# Side-chain edits in a minibinder against a META domain protein

The target was a META domain-containing protein from Flavobacterium.

Target sequence: MKIKSFTLLLLILLITGCNSTIKTTNESTIGSITEKYWKLKSIEGKEVVFKENQEREIFITLRMNDKTVTGFAGCNTLSGEYTLEGNNRISFKNIAVTMKICPNVGNDESKLLKVLELAKNYSVTNDVLTLSSDKKVSLAVFEAVYM

Starting binder: MKPIRVKLYRGDPENPDDVELIKEMEVEGPDELVEYLDEGRLRIAPSMKAGNITMSDPNDVDDLDEAREAIEYILQFARDLDAEEVILKVYQLN

In silico complex, binder last:
Amino acid sequence: MKIKSFTLLLLILLITGCNSTIKTTNESTIGSITEKYWKLKSIEGKEVVFKENQEREIFITLRMNDKTVTGFAGCNTLSGEYTLEGNNRISFKNIAVTMKICPNVGNDESKLLKVLELAKNYSVTNDVLTLSSDKKVSLAVFEAVYM
Amino acid sequence: MKPIRVKLYRGDPENPDDVELIKEMEVEGPDELVEYLDEGRLRIAPSMKAGNITMSDPNDVDDLDEAREAIEYILQFARDLDAEEVILKVYQLN
């Protein structure tokens, strides 16, 4: 005679509004920064302009499989190691570049290398990567490029 | 011009049993360093360091005029990085 009570219990069990608020944010954050072509847009708030003598756009890629950074600094290719830690921390070490001499390409290359040396924090929002110093001062801004 | 401290070495700087510091000098331009290389019959090997950045060239710099140009580039690059020191690998001519 209490069929209505049983039905009410079943309806309560159908309330599956238990949203899993425990996300693997670390994996989501790593996936948002790795394996992307990060085109350099600005250094210290100044737009980086593609030079006519420049062979390629300036970019970096953080490779997931071996934890290396690779890219093109404006004249020379670069490689090195990166480390990601919690709280959006990043660091670079063992940075190496080739030593090709390119006339009239400016100094964006040495500025980018200095950014990698100083970087301690990152943020990614809407396919924009920002590298910041230990004091959270913005050093460089990158935009993801998709093929 | 801000002088840059240049350290010349032979061997492997990552192997303390196989590294030899040849000379340390402070320079503003390439001339004093090129003269030292010529007098000592030394040439620049294709591995150098400016600050914390390793730079490499696939070829030795055997020509002193080419060495002068490379040294000018390296000193300017070190200044752009705010590096106070450049480490150059050298080798001896027979």

Every structure and binding outcome here was predicted by computation, not measured.

1. The first design carried I53Y, in the binder's fourth strand, where Ile53 rested against target Ile95. The edit seemed to hurt predicted binding, and the starting binder remained the parent. The variant could not be placed reliably on the target. A bulky ring with a hydroxyl may fit poorly where a branched aliphatic side chain had sat.

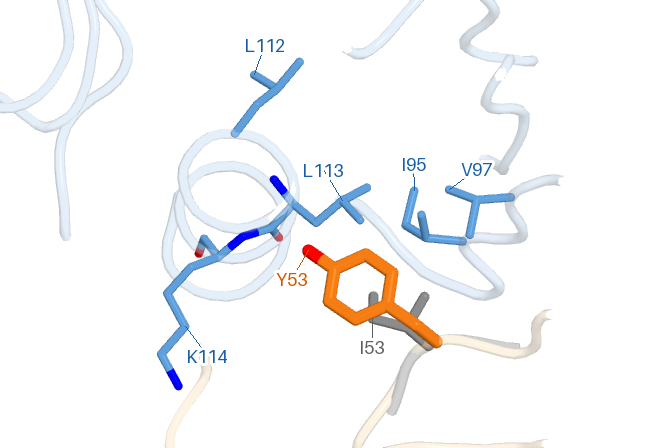
I53Y laid onto the parent's pose, with the old side chain gray, the new one orange, and target Ile95, Val97, Leu112, Leu113 and Lys114 blue. Only one of the repeated predictions is pictured each time, with dashes for its possible hydrogen bonds; the discussion ignores those that don't recur across predictions.

2. The next design combined T54A and D80M. Binder Thr54 made backbone hydrogen bonds with target Ile95 and Val97 and lay against Ala96, while Asp80, in the binder's second helix, met target Ser110. With both edits, the binder was predicted to attach less firmly, so neither was kept. No dependable pose emerged. Losing threonine's preference for strands could have loosened the backbone pairing, but the two effects could not be separated.

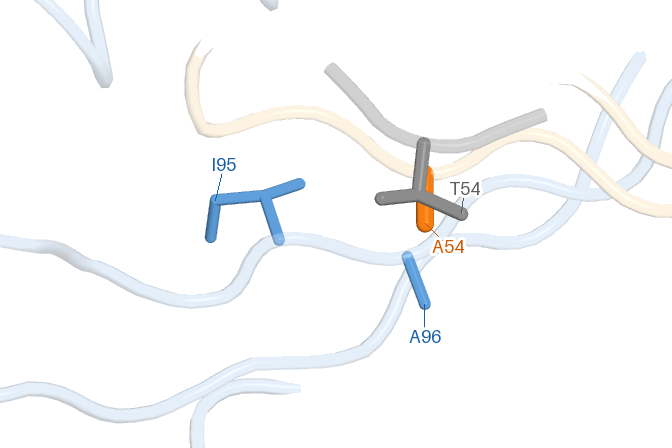
T54A beside target Ile95 and Ala96.

3. I53L exchanged the binder's isoleucine beside target Ile95 for its isomer. Modelled binding became weaker, and the parent stood. The complex was too uncertain to read contacts from. Since leucine and tyrosine both lack isoleucine's branch at the beta carbon, the position may depend on that shape, which also suits a strand.

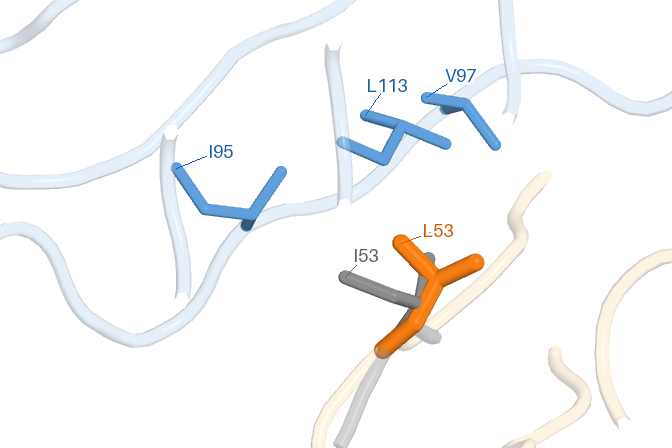
I53L with target Ile95, Val97 and Leu113.

4. M48T, in the binder's third strand, came with D57L, in the loop after the fourth. Both original residues leaned on target Met99. The pair had a roughly neutral influence on predicted binding and was not carried forward. Binder Thr48 only grazed that methionine, while Leu57 stayed against it. Either both edits mattered little, or a loss at one offset a gain at the other.

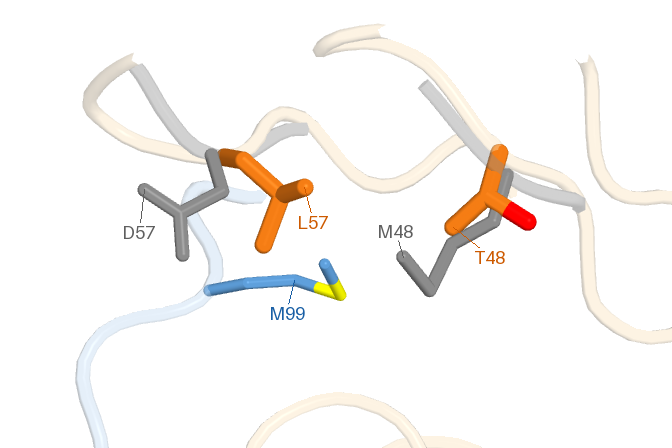
D57L and M48T around target Met99.

5. I74E altered the binder's second helix, where Ile74 also contacted target Met99. Introducing it lowered computed binding, and it was dropped. The prediction gave no trustworthy arrangement of the two chains. A likely cause was the cost of stripping water from a carboxylate to set it against a nonpolar side chain.

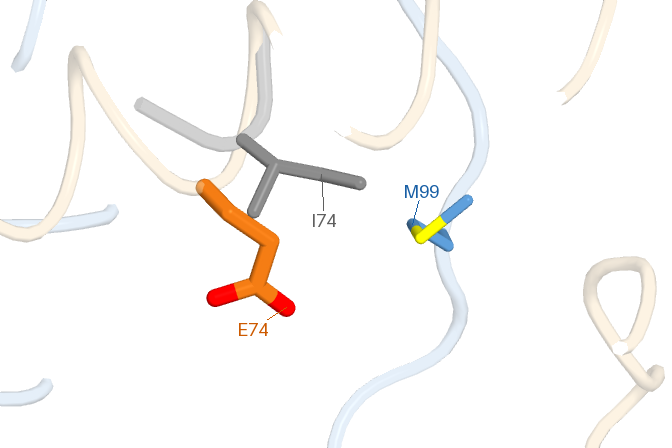
I74E laid onto the parent's pose, with target Met99.

6. This design had two loop edits, D57I and D82P. Binder Asp57 lay against target Met99, and binder Asp82 just reached target Lys114. Together they compromised predicted affinity, leaving the parent unchanged. The variant's position on the target was unresolved. Leucine had been tolerated at 57 alongside M48T, so lost charge there seemed an unlikely cause; beta branching or proline's rigidity may have strained a loop.

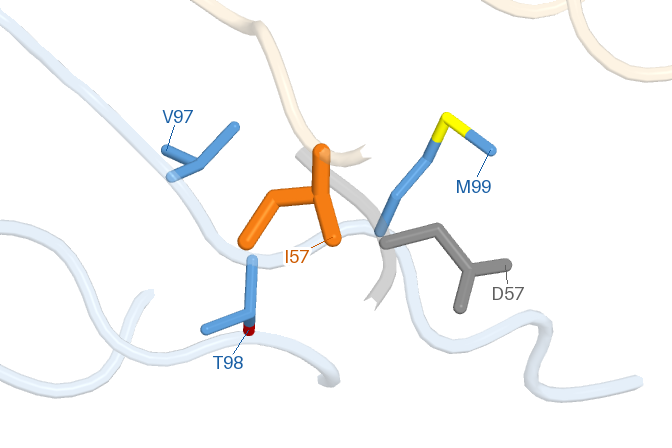
D57I laid onto the parent's pose, with target Val97, Thr98 and Met99.

7. V19L and S47Y changed the binder's second and third strands, at residues that had no consistent contact with the target. The pair seemed to help predicted binding, and this design became the parent. Binder Leu19 still made no lasting contact, and Tyr47 only brushed target Met99. So light a touch hardly explained the gain, and neither edit could be credited alone.

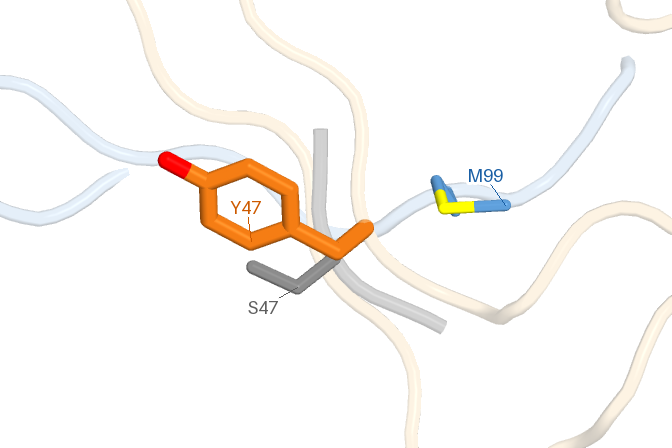
S47Y near target Met99.

8. P46G was paired with D80F. Pro46, in the binder's third strand, skimmed target Met99, while binder Asp80 sat against target Ser110 and hydrogen-bonded to it. The design was expected to attach about as firmly as the parent and was not adopted. Binder Gly46 kept the marginal contact, and Phe80 spread across target Ser110, Lys111 and Lys114. That broader packing may have been offset by the lost hydrogen bond and by binder Leu81 leaving target Leu113.

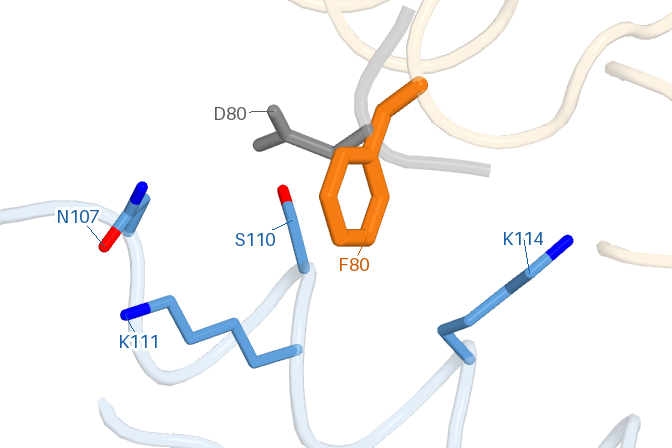
D80F with target Asn107, Ser110, Lys111 and Lys114.

9. Y47W and D57W put tryptophans at two binder positions near target Met99, which Tyr47 touched lightly and Asp57 more fully. The combination strongly disfavored modelled binding and was discarded. No credible bound pose was found. Two indoles might have crowded the methionine, although either alone could have been responsible.

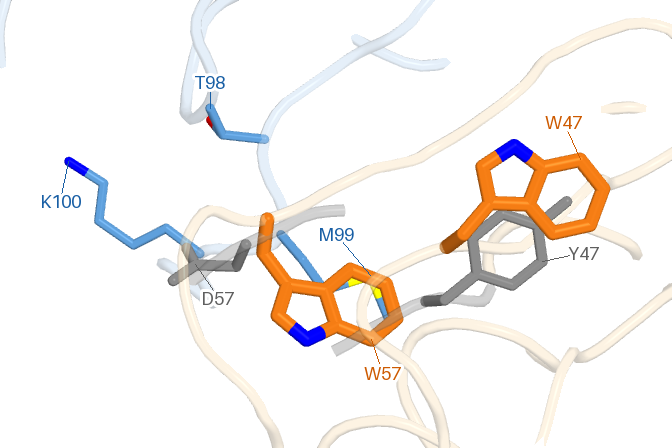
D57W and Y47W with target Thr98, Met99 and Lys100.

10. L81K changed the end of the binder's second helix. Leu81 had packed against target Leu113 and Lys114, with a backbone hydrogen bond to the latter. Introducing lysine lowered predicted binding sharply, so the leucine stayed. The variant's placement was uncertain, but the edit probably both weakened a hydrophobic contact and brought a positive charge close to the target's lysine.

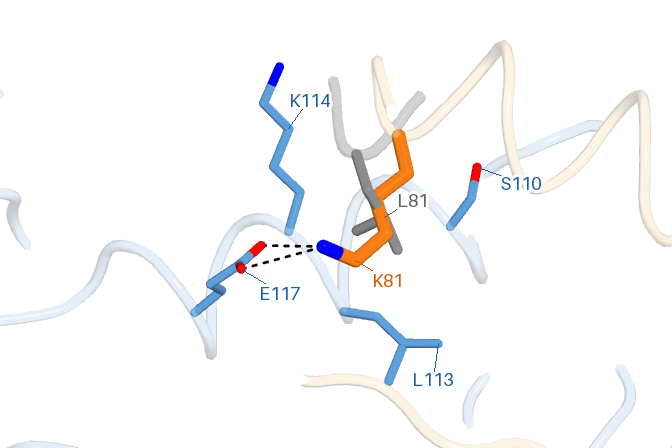
L81K with target Ser110, Leu113, Lys114 and Glu117.

11. Y36H lay in the binder's first helix, where Tyr36 made no sustained contact with the target. The edit boosted computed affinity and joined the parent. His36 also stayed off the target, yet the interface shifted. Binder Asn52 gave up its hydrogen bond to target Glu117, instead bonding to the backbone of Phe92, pairing backbones with Asn94 and resting on Lys93. Binder Ile53 lost contact with target Ile95. The effect was presumably indirect, and the contacts did not show how it was transmitted.

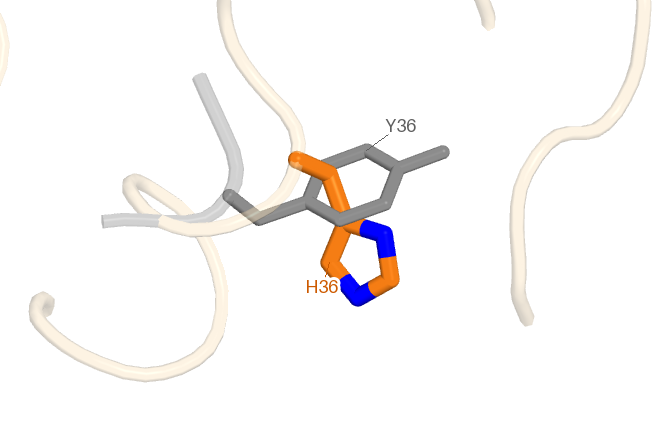
Y36H, with the old binder laid onto the new pose and no target residue near enough to draw.

12. I53L was made in this new parent, where binder Ile53 lay against target Leu113. It compromised predicted affinity and was set aside. Leu53 reached both Ile95 and Leu113 of the target, but binder Ala70 and Tyr73 lost their respective contacts with target Ile101 and Cys102. Leucine's different shape may have shifted the binder, gaining a local contact at the expense of more distant ones.

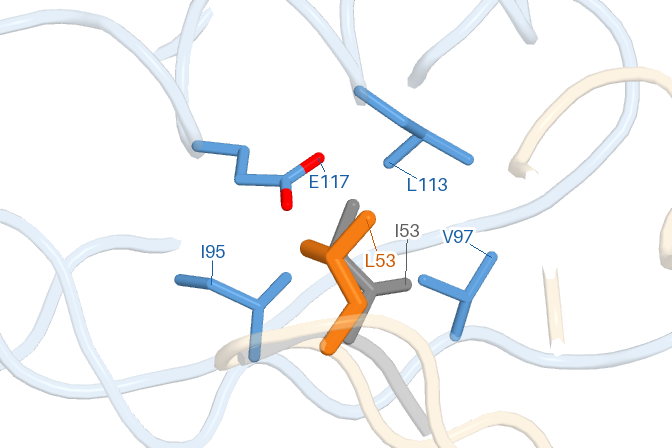
I53L with target Ile95, Val97, Leu113 and Glu117.

13. M55V changed the binder's fourth strand, where Met55 spanned target Val97, Met99 and Leu113. It seemed to hurt modelled binding badly and was not retained. Val55 kept only the Met99 contact. Binder Ile53 and Thr54 picked up target Ile95 and Ala96, respectively, but binder Pro46 left target Met99, and binder Asn52 left target Phe92 and Lys93. Valine was probably too short to bridge the target's strand and helix, however well it suits a strand.

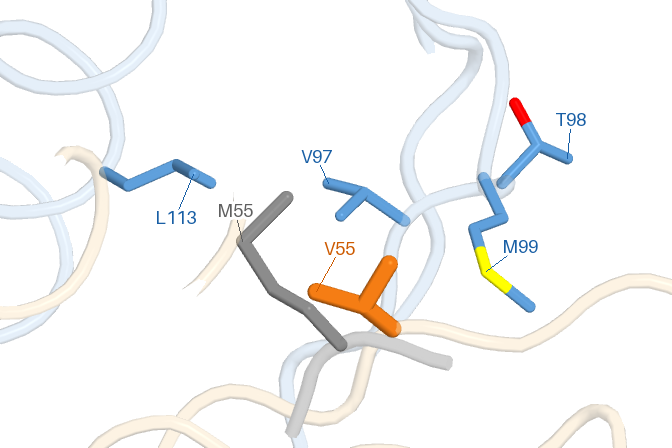
M55V with target Val97, Thr98, Met99 and Leu113.

14. F77K replaced a ring in the binder's second helix that contacted target Met99, Glu109, Ser110 and Leu113. Carrying it, the binder was predicted to attach far more firmly, and it became the parent. Lys77 still lay against target Met99 and formed a salt bridge with Glu109. Lysine likely suited this border between nonpolar and acidic surface, offering a hydrocarbon stem to one and a charged tip to the other. Binder Asp82 also gained a salt bridge with target Lys114, and binder Ile53 and Ile74 met target Ile95 and Ile101, respectively. Binder Asn52 lost its hydrogen bonds to target Phe92 and Asn94.

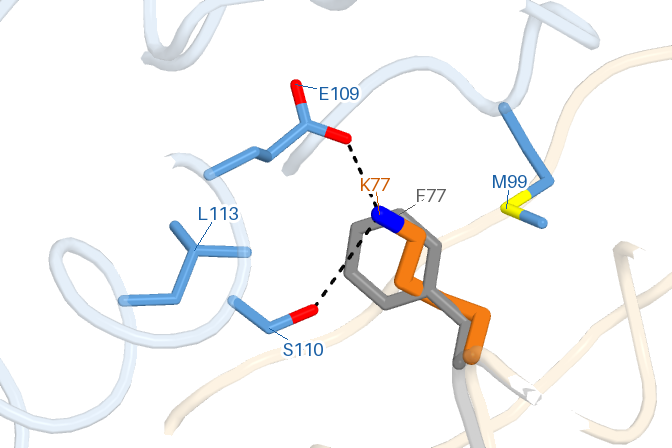
F77K with target Met99, Glu109, Ser110 and Leu113.

15. S56A removed a hydroxyl from the binder's fourth strand, where the backbone of Ser56 paired with target Val97 and Met99. Computed binding became much weaker, so serine was kept. Ala56 preserved the pairing, and binder Tyr73 gained a hydrogen bond to the backbone of target Lys100. However, binder Pro46, Met48 and Asp57 all lost their packing against target Met99. The hydroxyl may have helped organize the binder around that methionine.

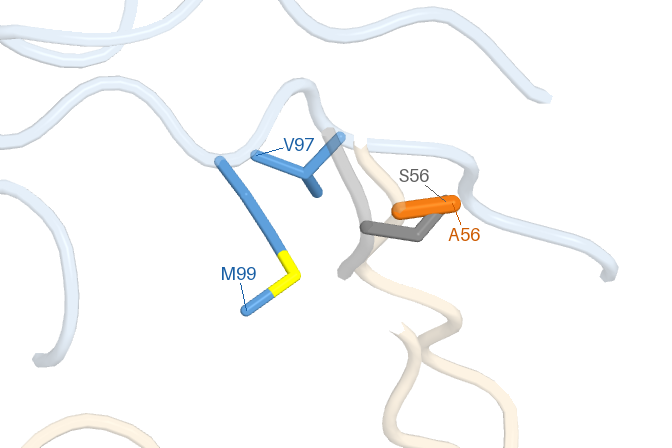
S56A with target Val97 and Met99.

16. M55K placed a lysine where binder Met55 rested on target Val97 and Met99. The edit strongly disfavored predicted binding, and the parent stood. No reliable complex was obtained. Lysine has the reach that valine lacked, but its charge was probably costly among these nonpolar residues, suggesting that the position needed both length and hydrophobicity.

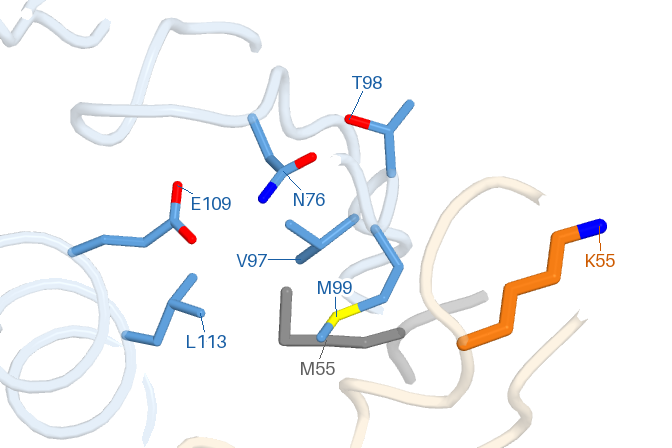
M55K laid onto the parent's pose, with target Asn76, Val97, Thr98, Met99, Glu109 and Leu113.

The best overall was design 14, carrying V19L, Y36H, S47Y and F77K. It was predicted to bind far better than the starting binder, and its interface was modelled with confidence.

Final binder: MKPIRVKLYRGDPENPDDLELIKEMEVEGPDELVEHLDEGRLRIAPYMKAGNITMSDPNDVDDLDEAREAIEYILQKARDLDAEEVILKVYQLN

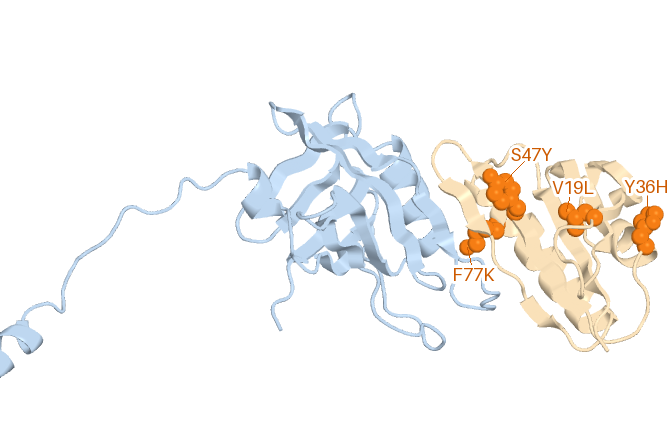
The whole final complex, with the target pale blue, the binder pale orange and the side chains that differ from the start as orange spheres.

The predictions favored a binder that paired a strand with target Ile95, Val97 and Met99, here through the backbones of binder Thr54 and Ser56. Along that strand they preferred beta-branched isoleucine at 53, long, nonpolar methionine at 55, and serine over alanine at 56. Target Met99 was the center of the packing, surrounded by binder Pro46, Met48, Met55, Asp57, Tyr73, Ile74 and Lys77. Against the target's helix, the favored design set binder Leu81 on target Leu113, flanked by complementary charges: binder Lys77 for target Glu109, and binder Asp82 for target Lys114. Away from the interface, histidine was preferred to tyrosine at binder position 36.

The predictions argued against lysine at binder positions 55 and 81, glutamate at 74, shortening residue 55, leucine or tyrosine at 53, and paired tryptophans at 47 and 57. A new charge was favored where it could reach an opposite charge on the target while its side chain still contributed to the nonpolar packing.